Scientist: How does a small protein grip a surface where greasy side chains lie among charged and polar ones, which are costly to take out of water? That is the problem at this site on NusB, a transcription antitermination protein from Burkholderiales.

The target sequence is: MSENDPKTPAAAPAPGKPAGKGGAKGSKPQPKSSRRRSREAALQGLYEWLLSGADVGVVDAHMREQEGFDKADAAHFDALLHGCIAEAADIDAVLARHVDRRTTDLSPIEHGVLMIGAYELKHCIDIPYKVAINEAVELAKSFGGTDGHKYVNGVLDKAALDLRPVEVAAFRAQRR

The starting minibinder, of 74 residues, is: MTKEEKKKELLKYLEEAYKFYDEYKKNGRTEEEKKKFIKAYKELKKKSEELFGDPRYALEPFGDDELWKEVKKD

Folding the sequences together gives this model.
Amino acid sequence: MSENDPKTPAAAPAPGKPAGKGGAKGSKPQPKSSRRRSREAALQGLYEWLLSGADVGVVDAHMREQEGFDKADAAHFDALLHGCIAEAADIDAVLARHVDRRTTDLSPIEHGVLMIGAYELKHCIDIPYKVAINEAVELAKSFGGTDGHKYVNGVLDKAALDLRPVEVAAFRAQRR
Amino acid sequence: MTKEEKKKELLKYLEEAYKFYDEYKKNGRTEEEKKKFIKAYKELKKKSEELFGDPRYALEPFGDDELWKEVKKD
């Protein structure tokens, strides 16, 4: 019985370098990351869905048609939009433990932001929990009222105990 | 108003804002079309605040950062 020996290296070298983002520009705003744009697109889709009840496929197609969607991370957008809608009841149940009102009493923007944050906490384990919360806070700053981001931060900090208990405990132990 | 009635009412304003955004893009992004969109967007924001206590909007043009700066001005 003979061992397989990989004799051939990869058929082609990787293509050229990825487009770099120079942090040294200083005087101009940095472009949004593709992941952040995917969250914004997902929020817009969830907003439409919360208002209309339209099929997720209709909402998905509408978001993908918008100018600038090619700058978003399409796979992450897909996961957020479809995942939040498919698991809406379970996500709402987690959120309901930590909001001061029914989830149906949240504004559609607050509700959508919290759903994205909870979904990332629950399923996107490659995103550190503090990053997931921070990105939800940034959505609330961009789309919410003056203090909406504080509310989002407070709710998701509590939800993280439910959704990422080991990671939260590890983070807190390092800080003490 | 019931929550369902509030959602239907707000959806009318969202659809109007999308209509003007599509016209703005289609008609060469002129200043006149931009003003029409900004007006429709401000009505959506005002209606959202009236109905839900939330002046936010869900329509943010991805990659239209210059337009978005205009929309966010008060």

Colleague: The structures and binding effects we discuss are all computed predictions rather than laboratory measurements. Each candidate carries swaps in the binder and is compared with the parent sequence, the best design up to that point.

Scientist: Take K7W. In the binder's first helix, K7 rests against target L51. Is the prediction better, worse or a tie?

Colleague: Far worse, with no reliable bound arrangement. Lysine offers a slim, flexible hydrocarbon stem, and a rigid indole ring probably cannot fit in the same space.

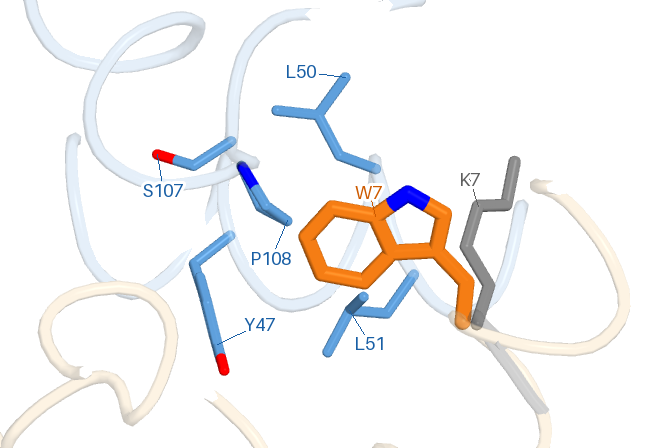
K7W laid onto the earlier design's pose, with the old side chain gray, the new one orange and target residues, including L50 and L51, blue. Dashes in these pictures mark polar contacts in a single prediction; the text follows the consensus of the predictions, so the two can differ.

Scientist: L59I/F62I changes the loop after the second helix. L59 grazes target Q44, while F62 lies against target E40, A41, G68 and F69. Does the pair undermine what the parent sequence does well?

Colleague: No, it is predicted to keep pace, so the starting design stays. I59 nestles among target L43, Q44, Y47, I109 and F143, but I62 keeps only target A41. The gain in packing at one position may offset the loss at the other.

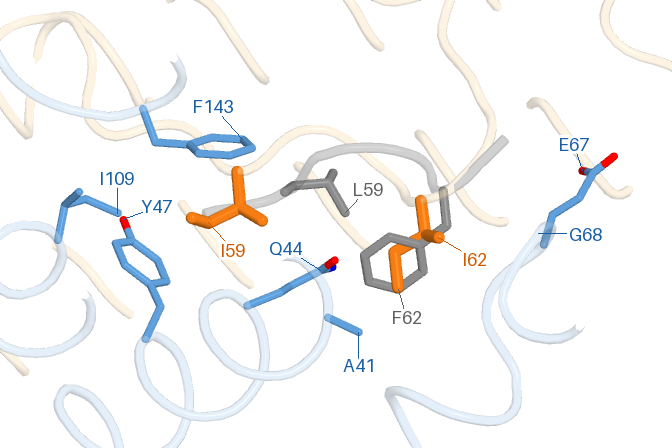
L59I/F62I, with target residues including A41, Q44, Y47, I109 and F143.

Scientist: L10, in the first helix, also leans on target L51. Is L10W expected to raise or lower affinity?

Colleague: It is expected to lower it sharply. No convincing pose emerges, which suggests that the helix lies too close to the target here to accept a bulky ring.

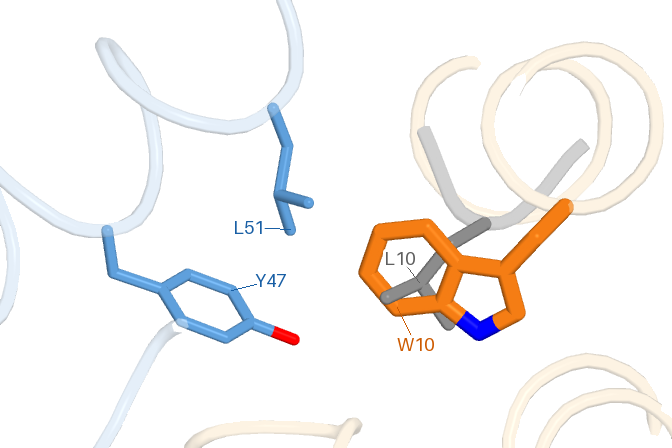
L10W beside target Y47 and L51.

Scientist: A turn further along, L14 sits against target Y47. How does L14D compare with the parent sequence?

Colleague: It probably underperforms, and its placement on the target becomes uncertain. Aspartate likely gives up the nonpolar contact and puts a charge where water cannot easily reach it.

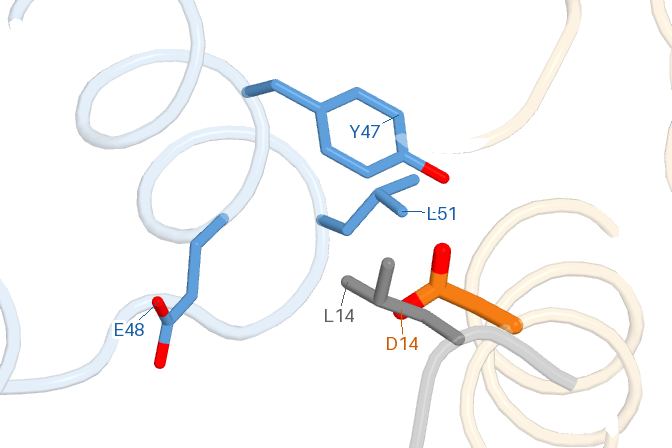
L14D near target Y47, E48 and L51.

Scientist: In the loop, E60 forms a salt bridge with target K32, sits near target E40, touches target F143 and makes a backbone hydrogen bond to target Q44. How would you tag E60K?

Colleague: Better, by prediction, and it becomes the parent sequence. K60 still touches target F143, though it now faces the like charge of target K32. Binder L11, L14 and Y18 gain contacts with target L51, E48 and Q44 respectively, while binder F62 loses some packing. Relief of the repulsion from target E40 may outweigh the lost salt bridge.

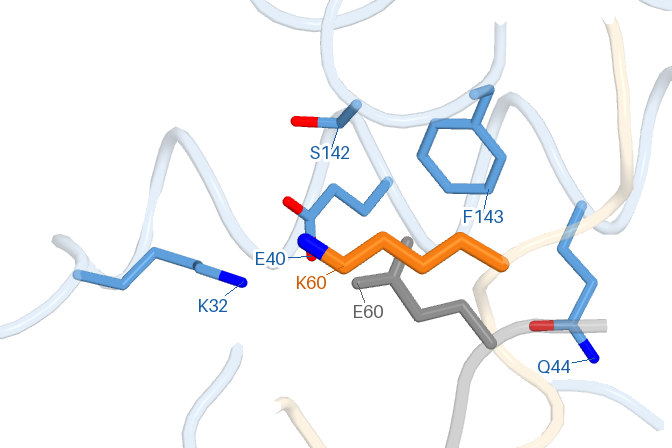
E60K among target K32, E40, Q44 and F143.

Scientist: Now K60I/F62I. K60 has those neighbors, target K32 and F143, and F62 by now has no stable partner. Does this undercut the parent sequence?

Colleague: No, it is predicted to build on it, and both swaps carry forward. I60 only brushes target Q44, I62 packs against that glutamine, and binder Y57 regains a contact with target F143. A neutral residue at 60 plausibly suits a spot flanked by both charges, but I cannot credit either swap alone.

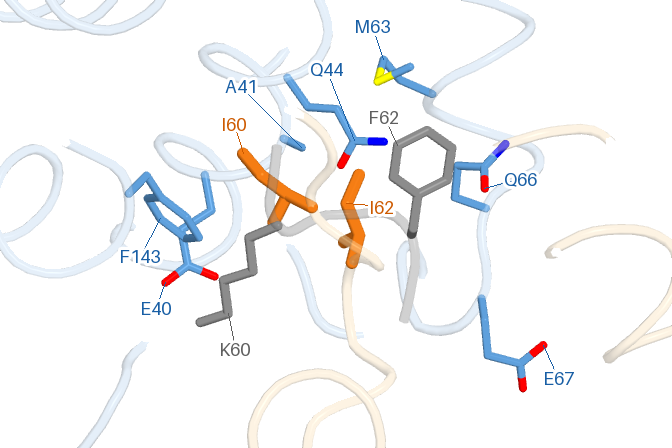
K60I/F62I, with the old binder laid onto the new pose, near target E40, Q44 and F143.

Scientist: Y18, in the first helix, hydrogen-bonds to target Q44 and E48 and lies against target E48 and H62. Should Y18T enhance or reduce affinity?

Colleague: A large reduction is expected. T18 holds no lasting contact, and binder Y57 and I62 lose their packing as well. Threonine has a hydroxyl too, but is probably too short to deliver it.

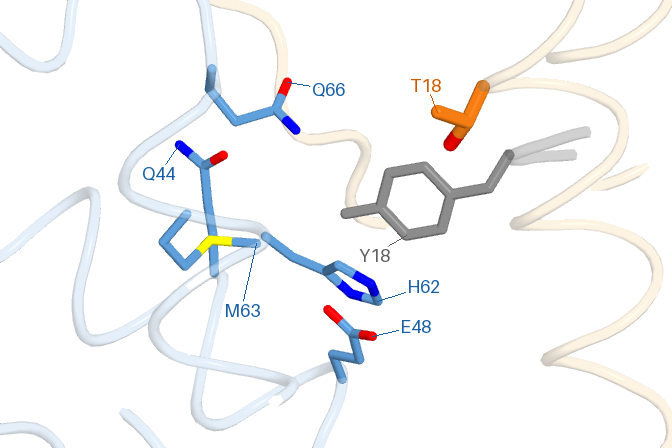
Y18T with target Q44, E48 and H62.

Scientist: K72, in the third helix, only just reaches target S142. How do you rate K72N?

Colleague: It probably falls short of the parent sequence. N72 makes no persistent contact. Lysine's reach or charge may matter, though so faint a contact does not really explain the result.

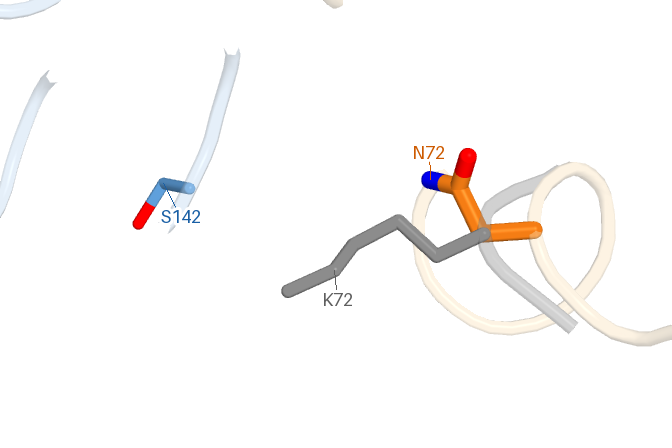
K72N and target S142.

Scientist: The loop residue A58 skims target Y47. Is A58P better, worse or level?

Colleague: It is computed to be better, and joins the parent sequence. P58 packs against target Y47, and binder K3 gains a hydrogen bond to target T104, although binder I62 leaves target Q44. Proline rings sit well on aromatic faces, and the restricted backbone may also steady the loop.

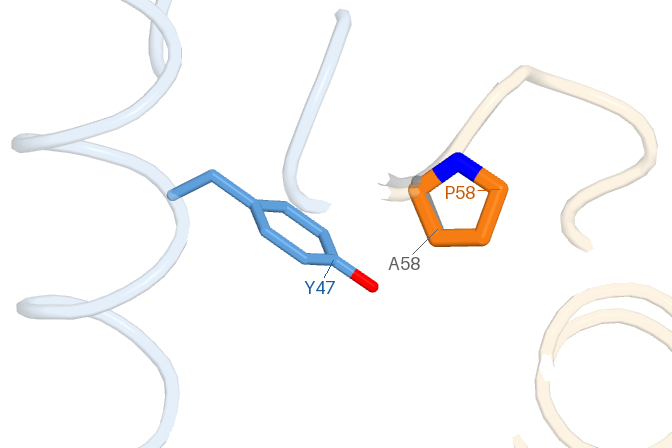
A58P next to target Y47.

Scientist: Consider L11I/D65Q. L11 in the first helix contacts target L51 and S52, and D65 in the third forms a salt bridge with target R37. Does the pair compromise the interface?

Colleague: Yes, severely in the prediction, which finds no trustworthy pose. Isoleucine's branch near the backbone may fit poorly, and glutamine lacks the charge to pair with arginine. Either or both could be responsible.

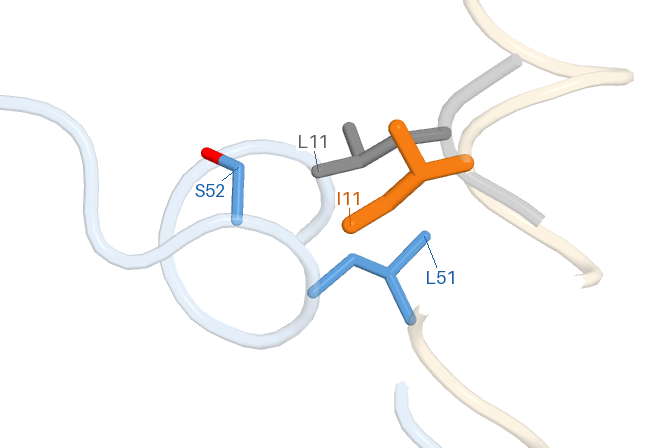
The L11I swap beside target L51 and S52.

Scientist: In L11Q/L59H, L11 again starts on target L51 and S52, and L59 hardly meets target Q44. Which way is affinity expected to move?

Colleague: It is expected to fall a long way. Q11 keeps target S52 but loses target L51, while H59 makes a backbone hydrogen bond to target Q44 and touches target F143. I suspect the lost leucine-to-leucine packing, though the histidine may have its own cost.

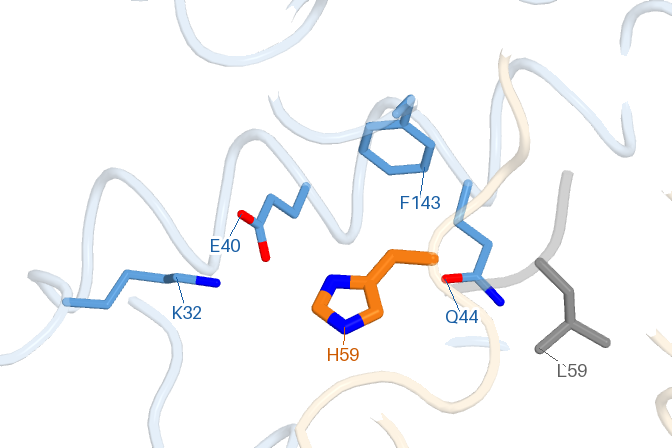
L59H, with the old binder laid onto the new pose, near target K32, E40, Q44 and F143.

Scientist: Y18H replaces the tyrosine that engages target Q44, E48 and H62. How does that candidate compare?

Colleague: It probably does worse than the parent sequence. H18 retains the hydrogen bond to target E48 and the packing against target H62, but loses the bond to target Q44 and the packing on that glutamate. The smaller ring seems to do only part of tyrosine's job.

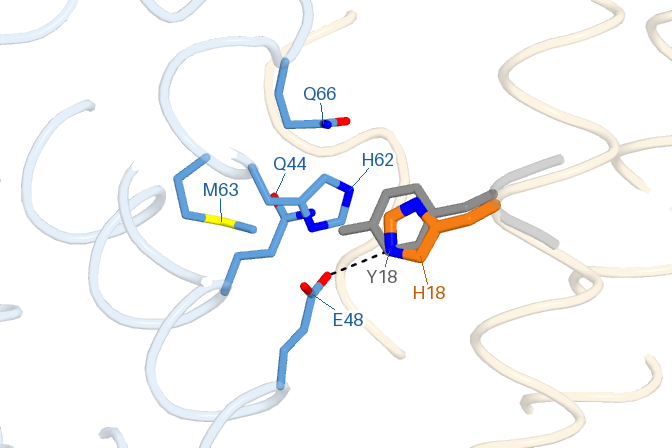
Y18H with target Q44, E48 and H62.

Scientist: In the loop, Y57 lies against target F143, and their backbones share a hydrogen bond. What is your verdict on Y57I?

Colleague: A predicted tie, so Y57 stays. I57 scarcely reaches target F143, but binder D54 gains a hydrogen bond to the backbone of target I109, which may compensate.

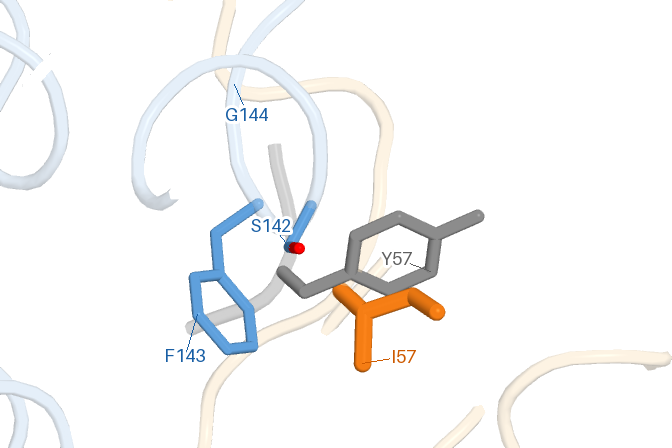
Y57I near target S142, F143 and G144.

Scientist: In the current parent sequence, the backbone of I60 hydrogen-bonds to target Q44, and K72 bonds to the backbone of target S142. Does I60G/K72L undermine the design?

Colleague: Yes, it is predicted to be far worse, with no dependable placement on the target. Glycine may loosen the loop, and leucine's side chain cannot donate lysine's hydrogen bond. Their effects cannot be separated here.

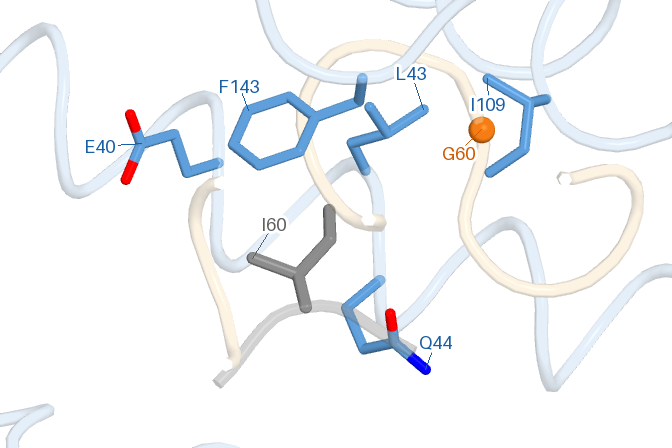
I60G laid onto the earlier design's pose, with target residues including L43, Q44 and F143.

Scientist: R56N/G63E alters the same loop. R56 lies along target I109, F143 and G144 and forms a salt bridge with target E110, while G63 lightly touches target R37 and G68. Is the pair likely to enhance or reduce affinity?

Colleague: It is expected to reduce it. N56 makes only glancing contacts, and binder Y18 loses its bond to target Q44. E63 gains a salt bridge with target R37 and packs against target E67 and G68, but the gains apparently do not repay the loss of arginine's long stem and charge.

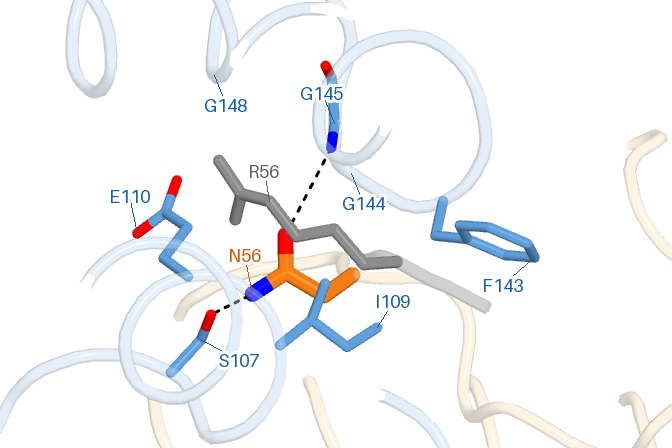
R56N among target I109, E110, F143 and G144.

Scientist: D65S on its own changes the aspartate paired with target R37. How does it stand against the parent sequence?

Colleague: It probably underperforms. S65 finds no steady partner, presumably because serine is short and uncharged, which suggests that the salt bridge is useful.

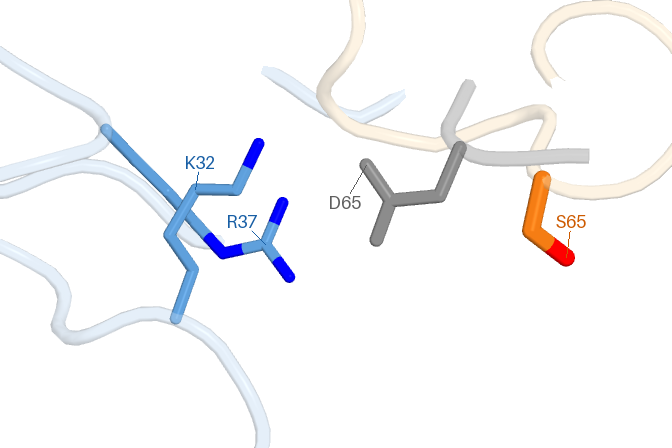
D65S with target K32 and R37.

Scientist: Y18G removes the side chain that meets target Q44, E48 and H62. Better, worse or a tie?

Colleague: Far worse in the prediction. G18 has no sustained contact with the target. Together with threonine and histidine, this suggests that the position needs both a ring and a polar tip with enough reach.

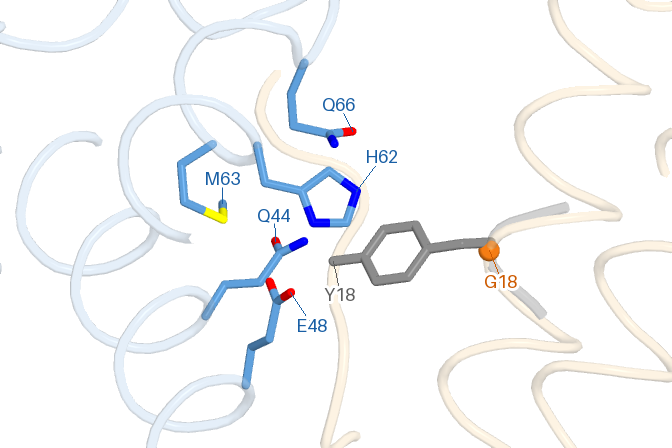
Y18G with target Q44, E48 and H62.

Scientist: Which design comes out best overall?

Colleague: The one carrying A58P/E60I/F62I relative to the start. It is predicted to be far better than the starting design, and its interface is modelled with confidence.

Its sequence is: MTKEEKKKELLKYLEEAYKFYDEYKKNGRTEEEKKKFIKAYKELKKKSEELFGDPRYPLIPIGDDELWKEVKKD

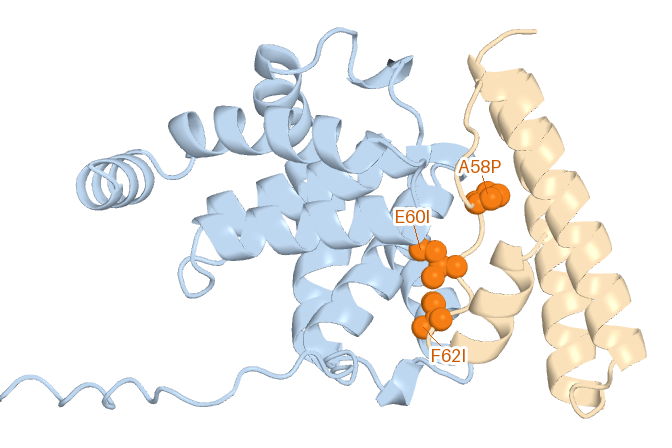
The whole final complex, with the target pale blue, the binder pale orange and the side chains that differ from the start as orange spheres.

Scientist: So what does this target want from a binder?

Colleague: Along the binder's first helix, the predictions favor a slender lysine at 7 and leucines at 10, 11 and 14, covering the patch around target Y47 and L51. They favor tyrosine at 18 to span target Q44, E48 and H62.

In the loop, they favor proline at 58 against target Y47, and isoleucines at 60 and 62, judged as a pair, with 60 no longer acidic beside target E40. Position 57 accepts tyrosine or isoleucine. Around this core, the favored design pairs binder R56 with target E110 and binder D65 with target R37, and binder K72 reaches target S142. Binder K3 and R29 also form salt bridges, and binder W68 rests on target F143, though no swap tests them.

The predictions argue against tryptophan at 7 or 10, an acid at 14, a smaller residue at 18, and short neutral replacements at 65 or 72. Less certainly, because those swaps come in pairs, they also discourage replacing L11 or R56, or putting glycine at 60.